# Designing a nanobody against a translation initiation factor

The target was a translation initiation factor from an Elusimicrobiota bacterium.

Target sequence: MRDKRAGLVAGAPKKRTQTEPVRVSFRRGGKGSGLTLVEKLPMHPAGKEELLKKFKKRLGVGGTVKLGVLELQGDHRAFVKTELEASGYKVKTIG

Starting nanobody, numbered sequentially along its chain: QVQLQESGGGLVQAGGSLRLSCAASGNIRSLILMGWYRQAPGKEREFVAAISESGNTYYADSVKGRFTISRDNAKNTVYLQMNSLKPEDTAVYYCASDPGNYWGQGTQVTVSS

Structure prediction before any mutation:
């Protein structure tokens, strides 16, 4: 009993919850191009990399993860919002 | 919409082995990553290992070479084989999955010296 109490964290672990919506925005780049940005996604970096691969394959575009932000070539805010909401995230689209 | 249930924790001597299991149920078709975190008393929860739907594996530096994550897709179950256990591996181990940020309730692993 005492060793179990010493080893326990108080209560069950909190589910990582959103403190704010996932932000999905579009930022114009050079030469008239642009990037869809996905910020505030509460997901482990490995999960972000795997999600990015899925999006790139579905859309046929390039992309990367920088400092926890998913970047996709082109304006794909509607697609990303739909996919993330289907996964249970609250999403804010920013223009 | 996804439930995760851990099992396999317990008390083991330093140098010993344990295998943890995490069974997933519910709307599991959307999962792209399943894995393990751990939390020792007085410390923040830390990443341990993960495996993707496509089979890619990820490990924290502190467990590489000692822990192996694997997946049985037919059973929707992820395993963490923990070898060469050290007292500093003592923690509650939590199964987690993405997307959706689902978590199990945890299983205690205690490694005695």
């Amino acid at each position: 009993m005492r060793d179990k109490r010493a080893g326990l964290v108080a209560g069950a672990p909190k589910k990582r919850t959103q403190t704010e919506p996932v932000r999905v925005s579009f930022r114009r780049g050079g030469k008239g191009s642009g990037l869809t940005l996905v910020e505030k996604l509460p997901m482990h970096p490995a999960g972000k990399e795997e999600l990015l691969k899925k999006f790139k394959k579905r859309l046929g575009v390039g992309g990367t993860v920088k400092l926890g932000v998913l970047e996709l070539q082109g304006d794909h805010r509607a697609f990303v919002k739909t996919e993330l909401e289907a996964s249970g995230y609250k999403v804010k689209t920013i223009g | 919409q996804v439930q995760l249930q851990e099992s396999g924790g317990g008390l083991v001597q330093a140098g010993g082995s344990l295998r943890l299991s995490c069974a997933a149920s519910g709307n599991i078709r959307s999962l792209i990553l399943m894995g393990w975190y751990r939390q020792a008393p007085g410390k923040e929860r830390e990443f341990v290992a993960a495996i993707s739907e496509s089979g890619n594996t990820y490990y924290a530096d502190s467990v590489k070479g000692r822990f192996t994550i694997s997946r049985d897709n037919a059973k929707n179950t992820v395993y963490l084989q923990m070898n060469s256990l050290k007292p500093e591996d003592t923690a509650v181990y939590y199964c987690a999955s993405d997307p959706g940020n689902y978590w199990g309730q945890g299983t205690q692993v205690t490694v005695s010296s």

All structures and binding effects described here were predicted by computer rather than measured.

## N56S+Y58H

In the binder's CDR2, N56 and Y58 both hydrogen-bonded to target E50, and Y58 also rested against A46. Predicted affinity hardly changed, so the starting design remained the baseline. S56 only grazed the target, but H58 kept both of the tyrosine's contacts, suggesting that another polar ring could serve.

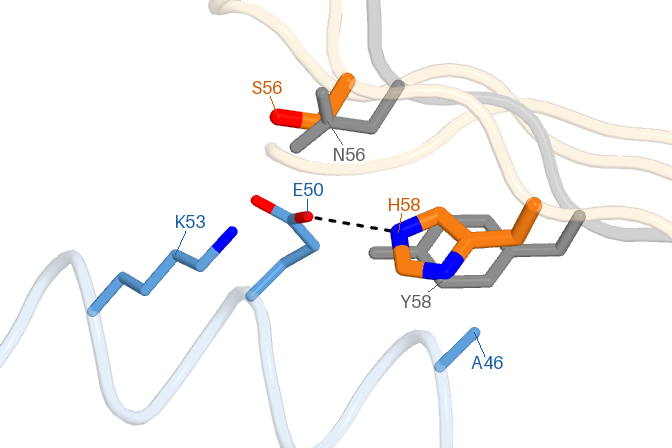
N56S+Y58H, with old side chains in gray, new ones in orange and target A46, E50 and K53 in blue. In every panel, a dashed line is a polar contact in that particular model; a bond that most other predictions lack is treated as absent in the text.

## D98E+N101G

In CDR3, D98 lay against target M43, while N101 touched target R16 and hydrogen-bonded to its backbone. Computed binding went up, and this mutant became the baseline. E98 kept the M43 contact and added a hydrogen bond to target Y89, plausibly through its longer reach. Binder G101 and W103 formed backbone-to-backbone bonds with target R16 and K14, respectively. Either mutation could have been responsible.

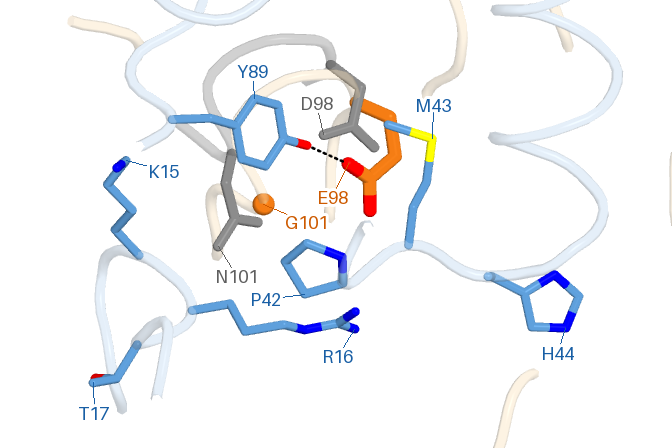
D98E+N101G near target R16, M43 and Y89.

## S30R+Y58P

S30 in CDR1 only brushed target K54, whereas binder Y58 contacted A46 and hydrogen-bonded to E50. Predicted affinity increased, and both mutations were carried forward. In a shifted pose, R30 formed a salt bridge with target E83, and binder I32 gained packing against M43, G47 and K54. These gains may have outweighed the E50 bonds lost from binder positions 56 and 58.

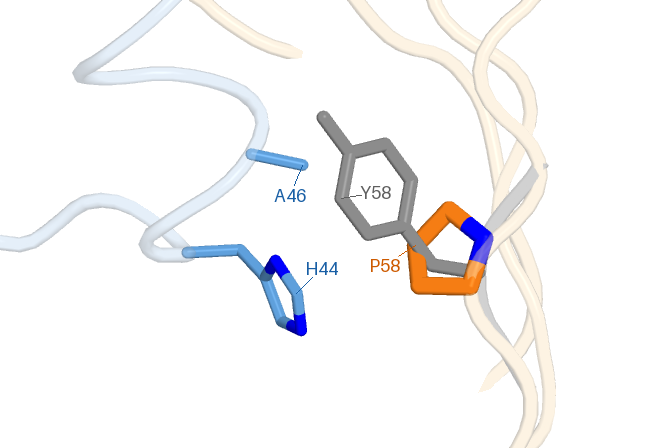
Y58P beside target H44 and A46, with the old binder superimposed on the new pose.

## S52A+S54A

Both CDR2 serines hydrogen-bonded to E50 on a target helix. Replacing them was expected to reduce affinity, and the baseline stood. The pose shifted, with A52 touching E50 and A54 bonding to it through the backbone. The carboxylate probably missed one or both hydroxyl partners.

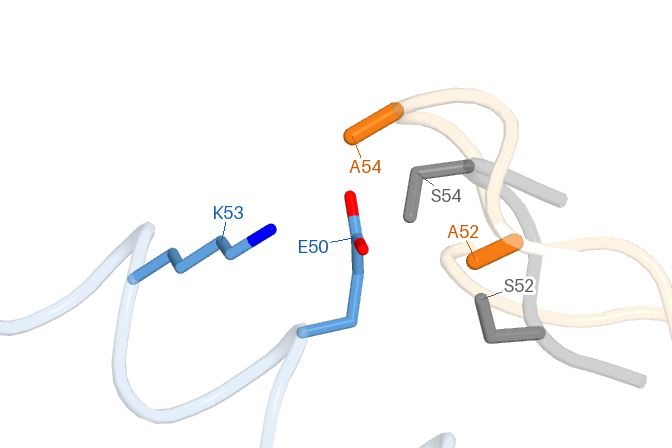
S52A+S54A near target E50 and K53.

## S54Y+P99T

Binder S54 bonded to target E50, and P99 in CDR3 nestled against S87 and Y89. Computed binding went down sharply, so the pair was dropped. The mutant could not be placed reliably, leaving no contacts to explain the result. Tyrosine may have crowded the helix, or losing proline may have loosened CDR3.

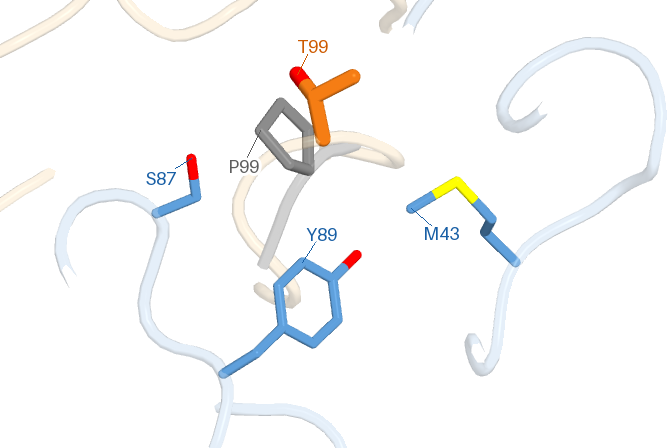
P99T with target M43, S87 and Y89.

## E98L+G100A

Binder E98 formed a salt bridge with target R16, touched M43 and hydrogen-bonded to Y89, which also bonded to the backbone of binder G100. Predicted affinity decreased greatly, and the baseline was kept. No dependable binding geometry emerged. Leucine's inability to make glutamate's polar contacts was one possible cause, and alanine's restriction of the loop another.

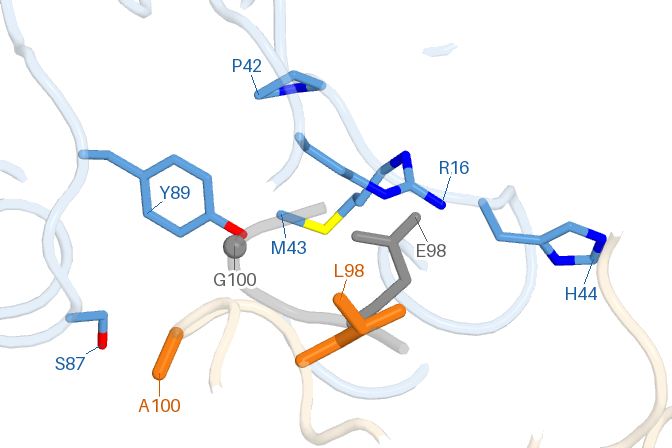
E98L+G100A near target R16, M43 and Y89.

## L33Q+S52N

L33 in CDR1 covered target H44, A46 and G47, while binder S52 bonded to E50. This pair was expected to reduce affinity severely and was discarded. The nanobody docked differently, with Q33 against target A78 and F79 and both new residues contacting T82. Losing a hydrophobic contact or a compact hydrogen-bond donor may have undermined the original site.

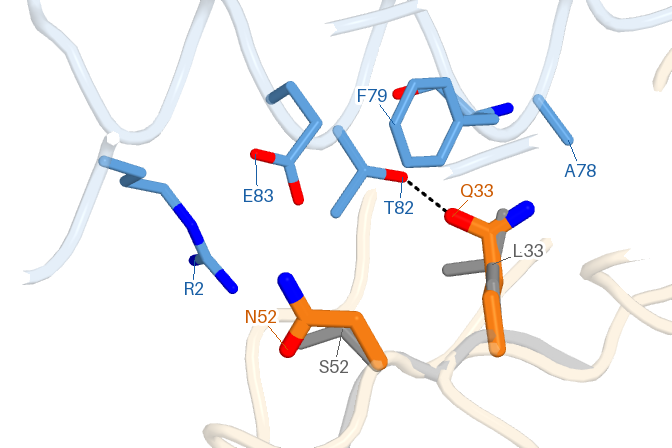
L33Q+S52N near target A78, F79 and T82, with the old binder superimposed on the new pose.

## R30I+G101N

Binder R30 paired with target E83, and G101 bonded backbone to backbone with target R16. Computed binding fell far below the baseline, which was retained. I30 found no stable partner, N101 turned to target P42 and Y89, and binder E98 lost its bonds to R16 and Y89. The loss of two salt bridges probably contributed.

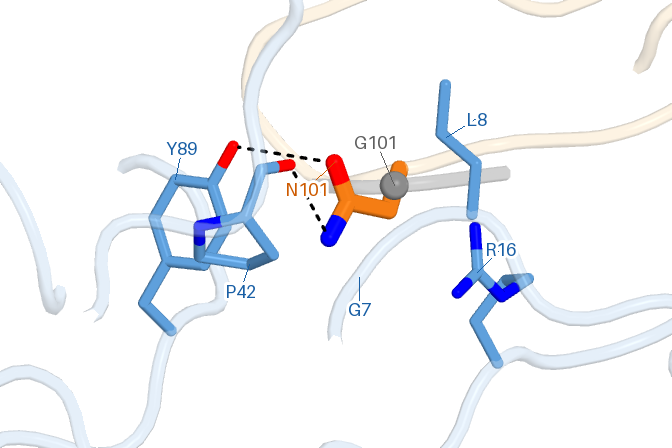
G101N among target R16, P42 and Y89.

## P58A+Y102R

Binder P58 lightly touched target H44 and A46, and Y102 in CDR3 leaned on K15. Predicted affinity decreased, so neither mutation was kept. A58 only skimmed target H44, and R102 only K14, while binder E98 lost its Y89 bond in the shifted pose. Arginine may have been a poor match for this positively charged target loop.

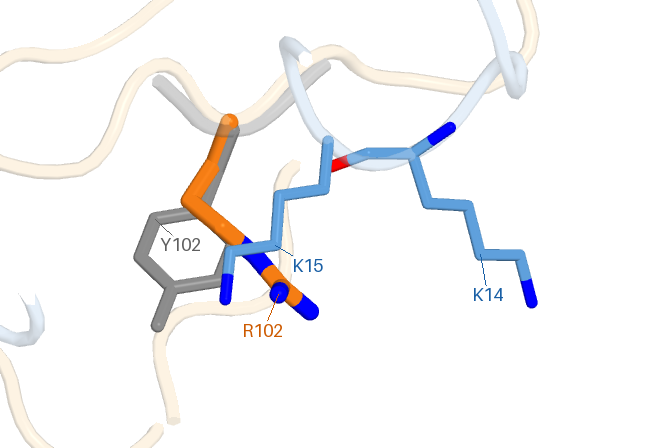
Y102R beside target K14 and K15, with the old binder superimposed on the new pose.

## S52L+E98V

Binder S52 hydrogen-bonded to target E50, and E98 engaged target R16, M43 and Y89. The baseline stayed, because computed binding went down steeply. Without a trustworthy pose the cause was uncertain, although both mutations put hydrocarbon where polar groups had made bonds.

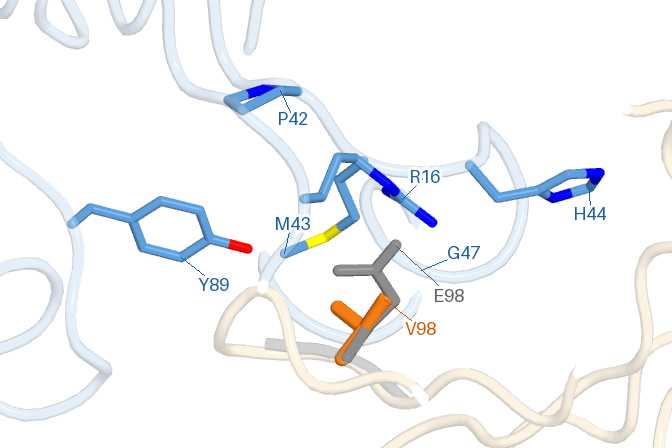
E98V near target R16, M43 and Y89, with the mutant superimposed on the baseline pose.

## I32A+E98L

I32 in CDR1 filled a patch formed by target M43, G47, E50, L51 and K54, while binder E98 bonded to R16 and Y89. A large decrease in predicted affinity ruled the pair out. No bound arrangement was assigned with confidence. Alanine presumably covered less of the patch, but E98L had already appeared in another strongly unfavorable pair.

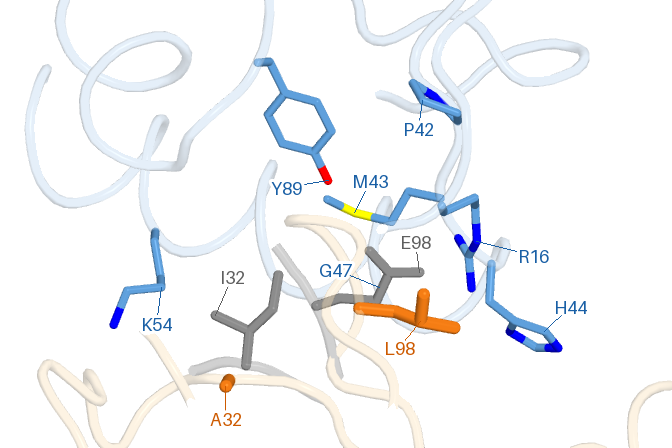
I32A+E98L near target R16, M43, G47 and K54, with the mutant superimposed on the baseline pose.

## S54D+G101N

Binder S54 bonded to target E50, and G101 to the backbone of target R16. Computed binding went down, leaving the baseline unchanged. D54 gained a salt bridge with target K53 but brought negative charge close to E50. N101 still bonded to R16, while binder E98 and W103 lost their bonds to Y89 and K14. Repulsion and these losses may have outweighed the new bridge.

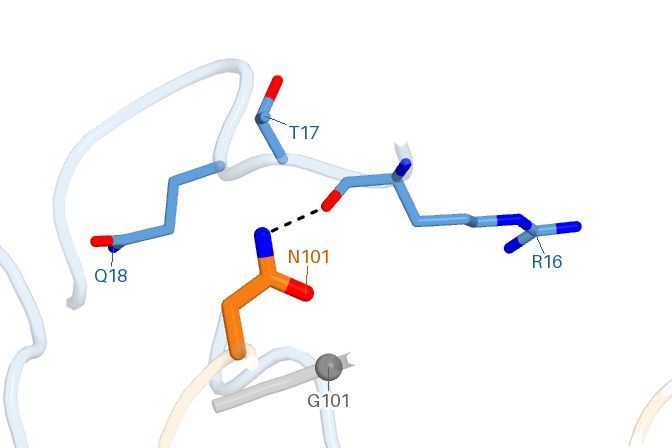
G101N beside target R16, T17 and Q18.

## I32Y+G100L

Binder I32 occupied the patch around target M43 and L51, and the G100 backbone bonded to target Y89. These larger residues were expected to reduce affinity substantially and were not adopted. Y32 kept most of the patch but lost M43, and the L100 backbone bonded to target R16 and Y89. Binder L33 lost its G47 contact and E98 its Y89 bond, suggesting that the extra bulk disturbed neighbors.

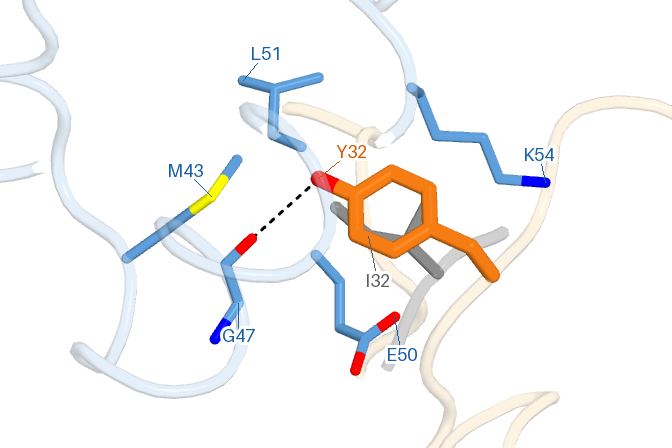
I32Y with target M43, G47, E50, L51 and K54.

## G100S+G101Y

These CDR3 glycines bonded through their backbones to target Y89 and R16, respectively. Predicted affinity increased, making this mutant the baseline. S100 kept the Y89 bond and added one to the backbone of target S87. As the pose shifted, binder Y101 and E98 both bonded to the backbone of target H44, and E98 released R16 and Y89. Framework residues R45 and Y94 regained contact with target P13. Polar side chains reaching the target's backbone probably helped.

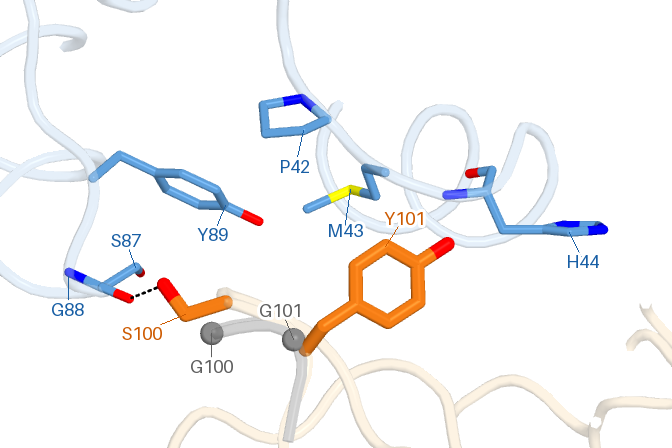
G100S+G101Y near target H44, S87 and Y89, with the old binder superimposed on the new pose.

## P58Y+S100D

Binder P58 now rested on target H44 and A46, while S100 bonded to target S87 and Y89. Computed binding dropped heavily, and the baseline held. Binder Y58 and N56 recovered their E50 bonds, but D100 lost the S87 bond and CDR1 lost some packing. Aspartate, normally unable to donate a side-chain hydrogen bond, may have been a poor substitute for serine.

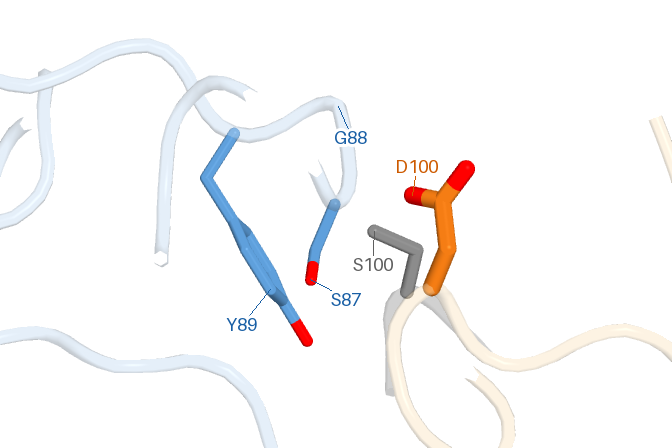
S100D beside target S87, G88 and Y89.

## R30Y+E98D

Binder R30 paired with target E83 and touched A86, while E98 contacted target M43 and H44. Predicted affinity decreased markedly, so both mutations were set aside. Y30 scarcely reached E83, and D98 kept M43 but traded H44 for a salt bridge with target R16. Binder I32 also lost packing. The missing E83 bridge and the shorter acid were both plausible causes.

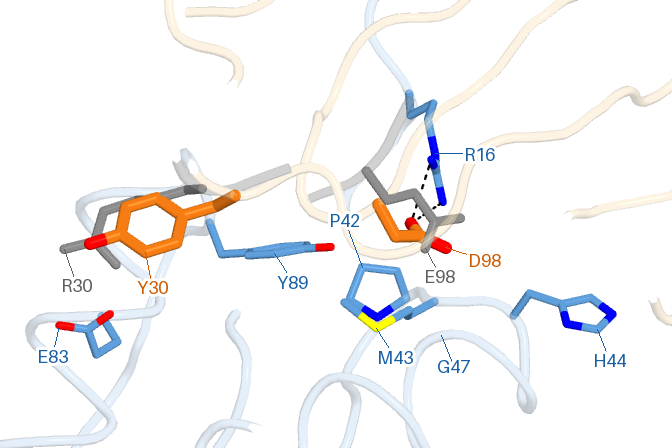
R30Y+E98D near target R16, M43, H44 and E83.

## P58Y+Y101G

Binder P58 sat against target H44 and A46, and Y101 bonded to the H44 backbone. Computed binding stayed about level, and the baseline was retained. Binder Y58 and N56 bonded to target E50, and G101 and E98 returned to target R16, perhaps offsetting packing lost by binder I32. Tolerance of P58Y here pointed toward S100D as the earlier liability, without proving it.

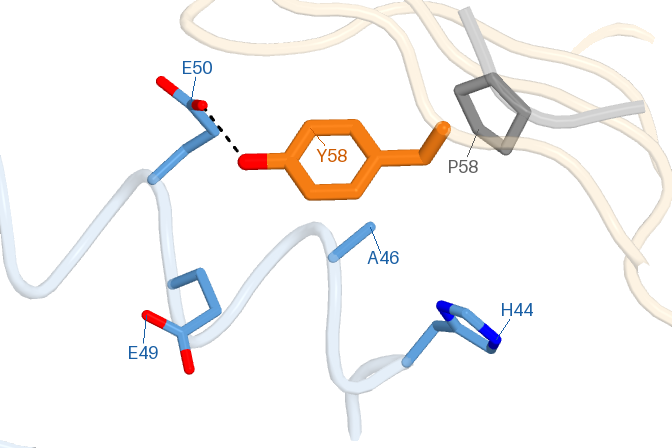
P58Y near target H44, A46 and E50.

## E98Y+P99V

In CDR3, E98 engaged target M43 and H44, and P99 lay against target S87 and Y89. The mutations were expected to reduce affinity greatly and were left out. Y98 touched target V9, P13 and H44 without the backbone bond, while V99 moved onto M43 and G47, which binder I32 vacated. The altered loop may have displaced CDR1.

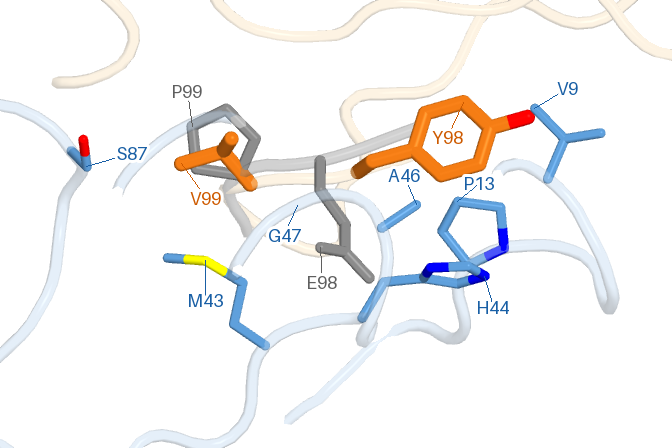
E98Y+P99V among target V9, P13, M43, H44 and G47.

## The final design and what the predictions favored

The best design carried S30R+Y58P+D98E+G100S+N101Y. Its predicted affinity was far above that of the start, although its modelled interface was only moderately confident.

Final sequence: QVQLQESGGGLVQAGGSLRLSCAASGNIRRLILMGWYRQAPGKEREFVAAISESGNTPYADSVKGRFTISRDNAKNTVYLQMNSLKPEDTAVYYCASEPSYYWGQGTQVTVSS

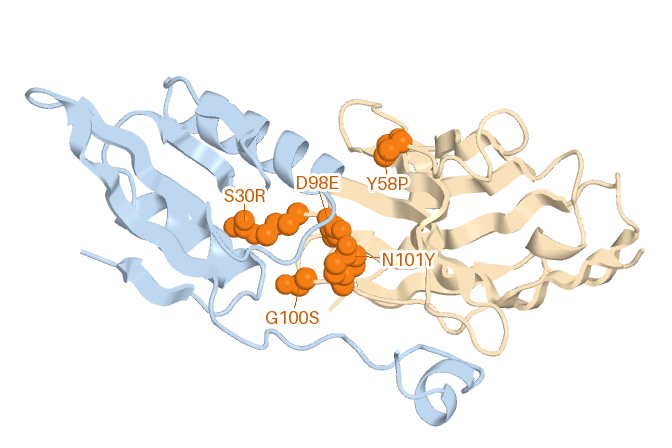
The final complex, with the target in pale blue, the binder in pale orange and side chains that differ from the start as orange spheres.

Because mutations came in pairs, preferences at single positions remained inferences. In CDR1, the predictions favored a positive residue at 30 facing target E83, with aliphatic side chains at 32 and 33 covering the surface between target M43 and K54. In CDR2, they favored small hydroxyl donors at 52 and 54 for target E50, while 58 appeared more tolerant.

In CDR3, they favored glutamate at 98 beside target M43 and H44, proline at 99 against target S87 and Y89, and serine at 100, with tyrosine or glycine at 101. Computed binding suffered in mutants that put hydrophobic residues at 98, acids at 54 or 100, or arginine at 102, and in those that resized binder I32 or removed the charge of R30.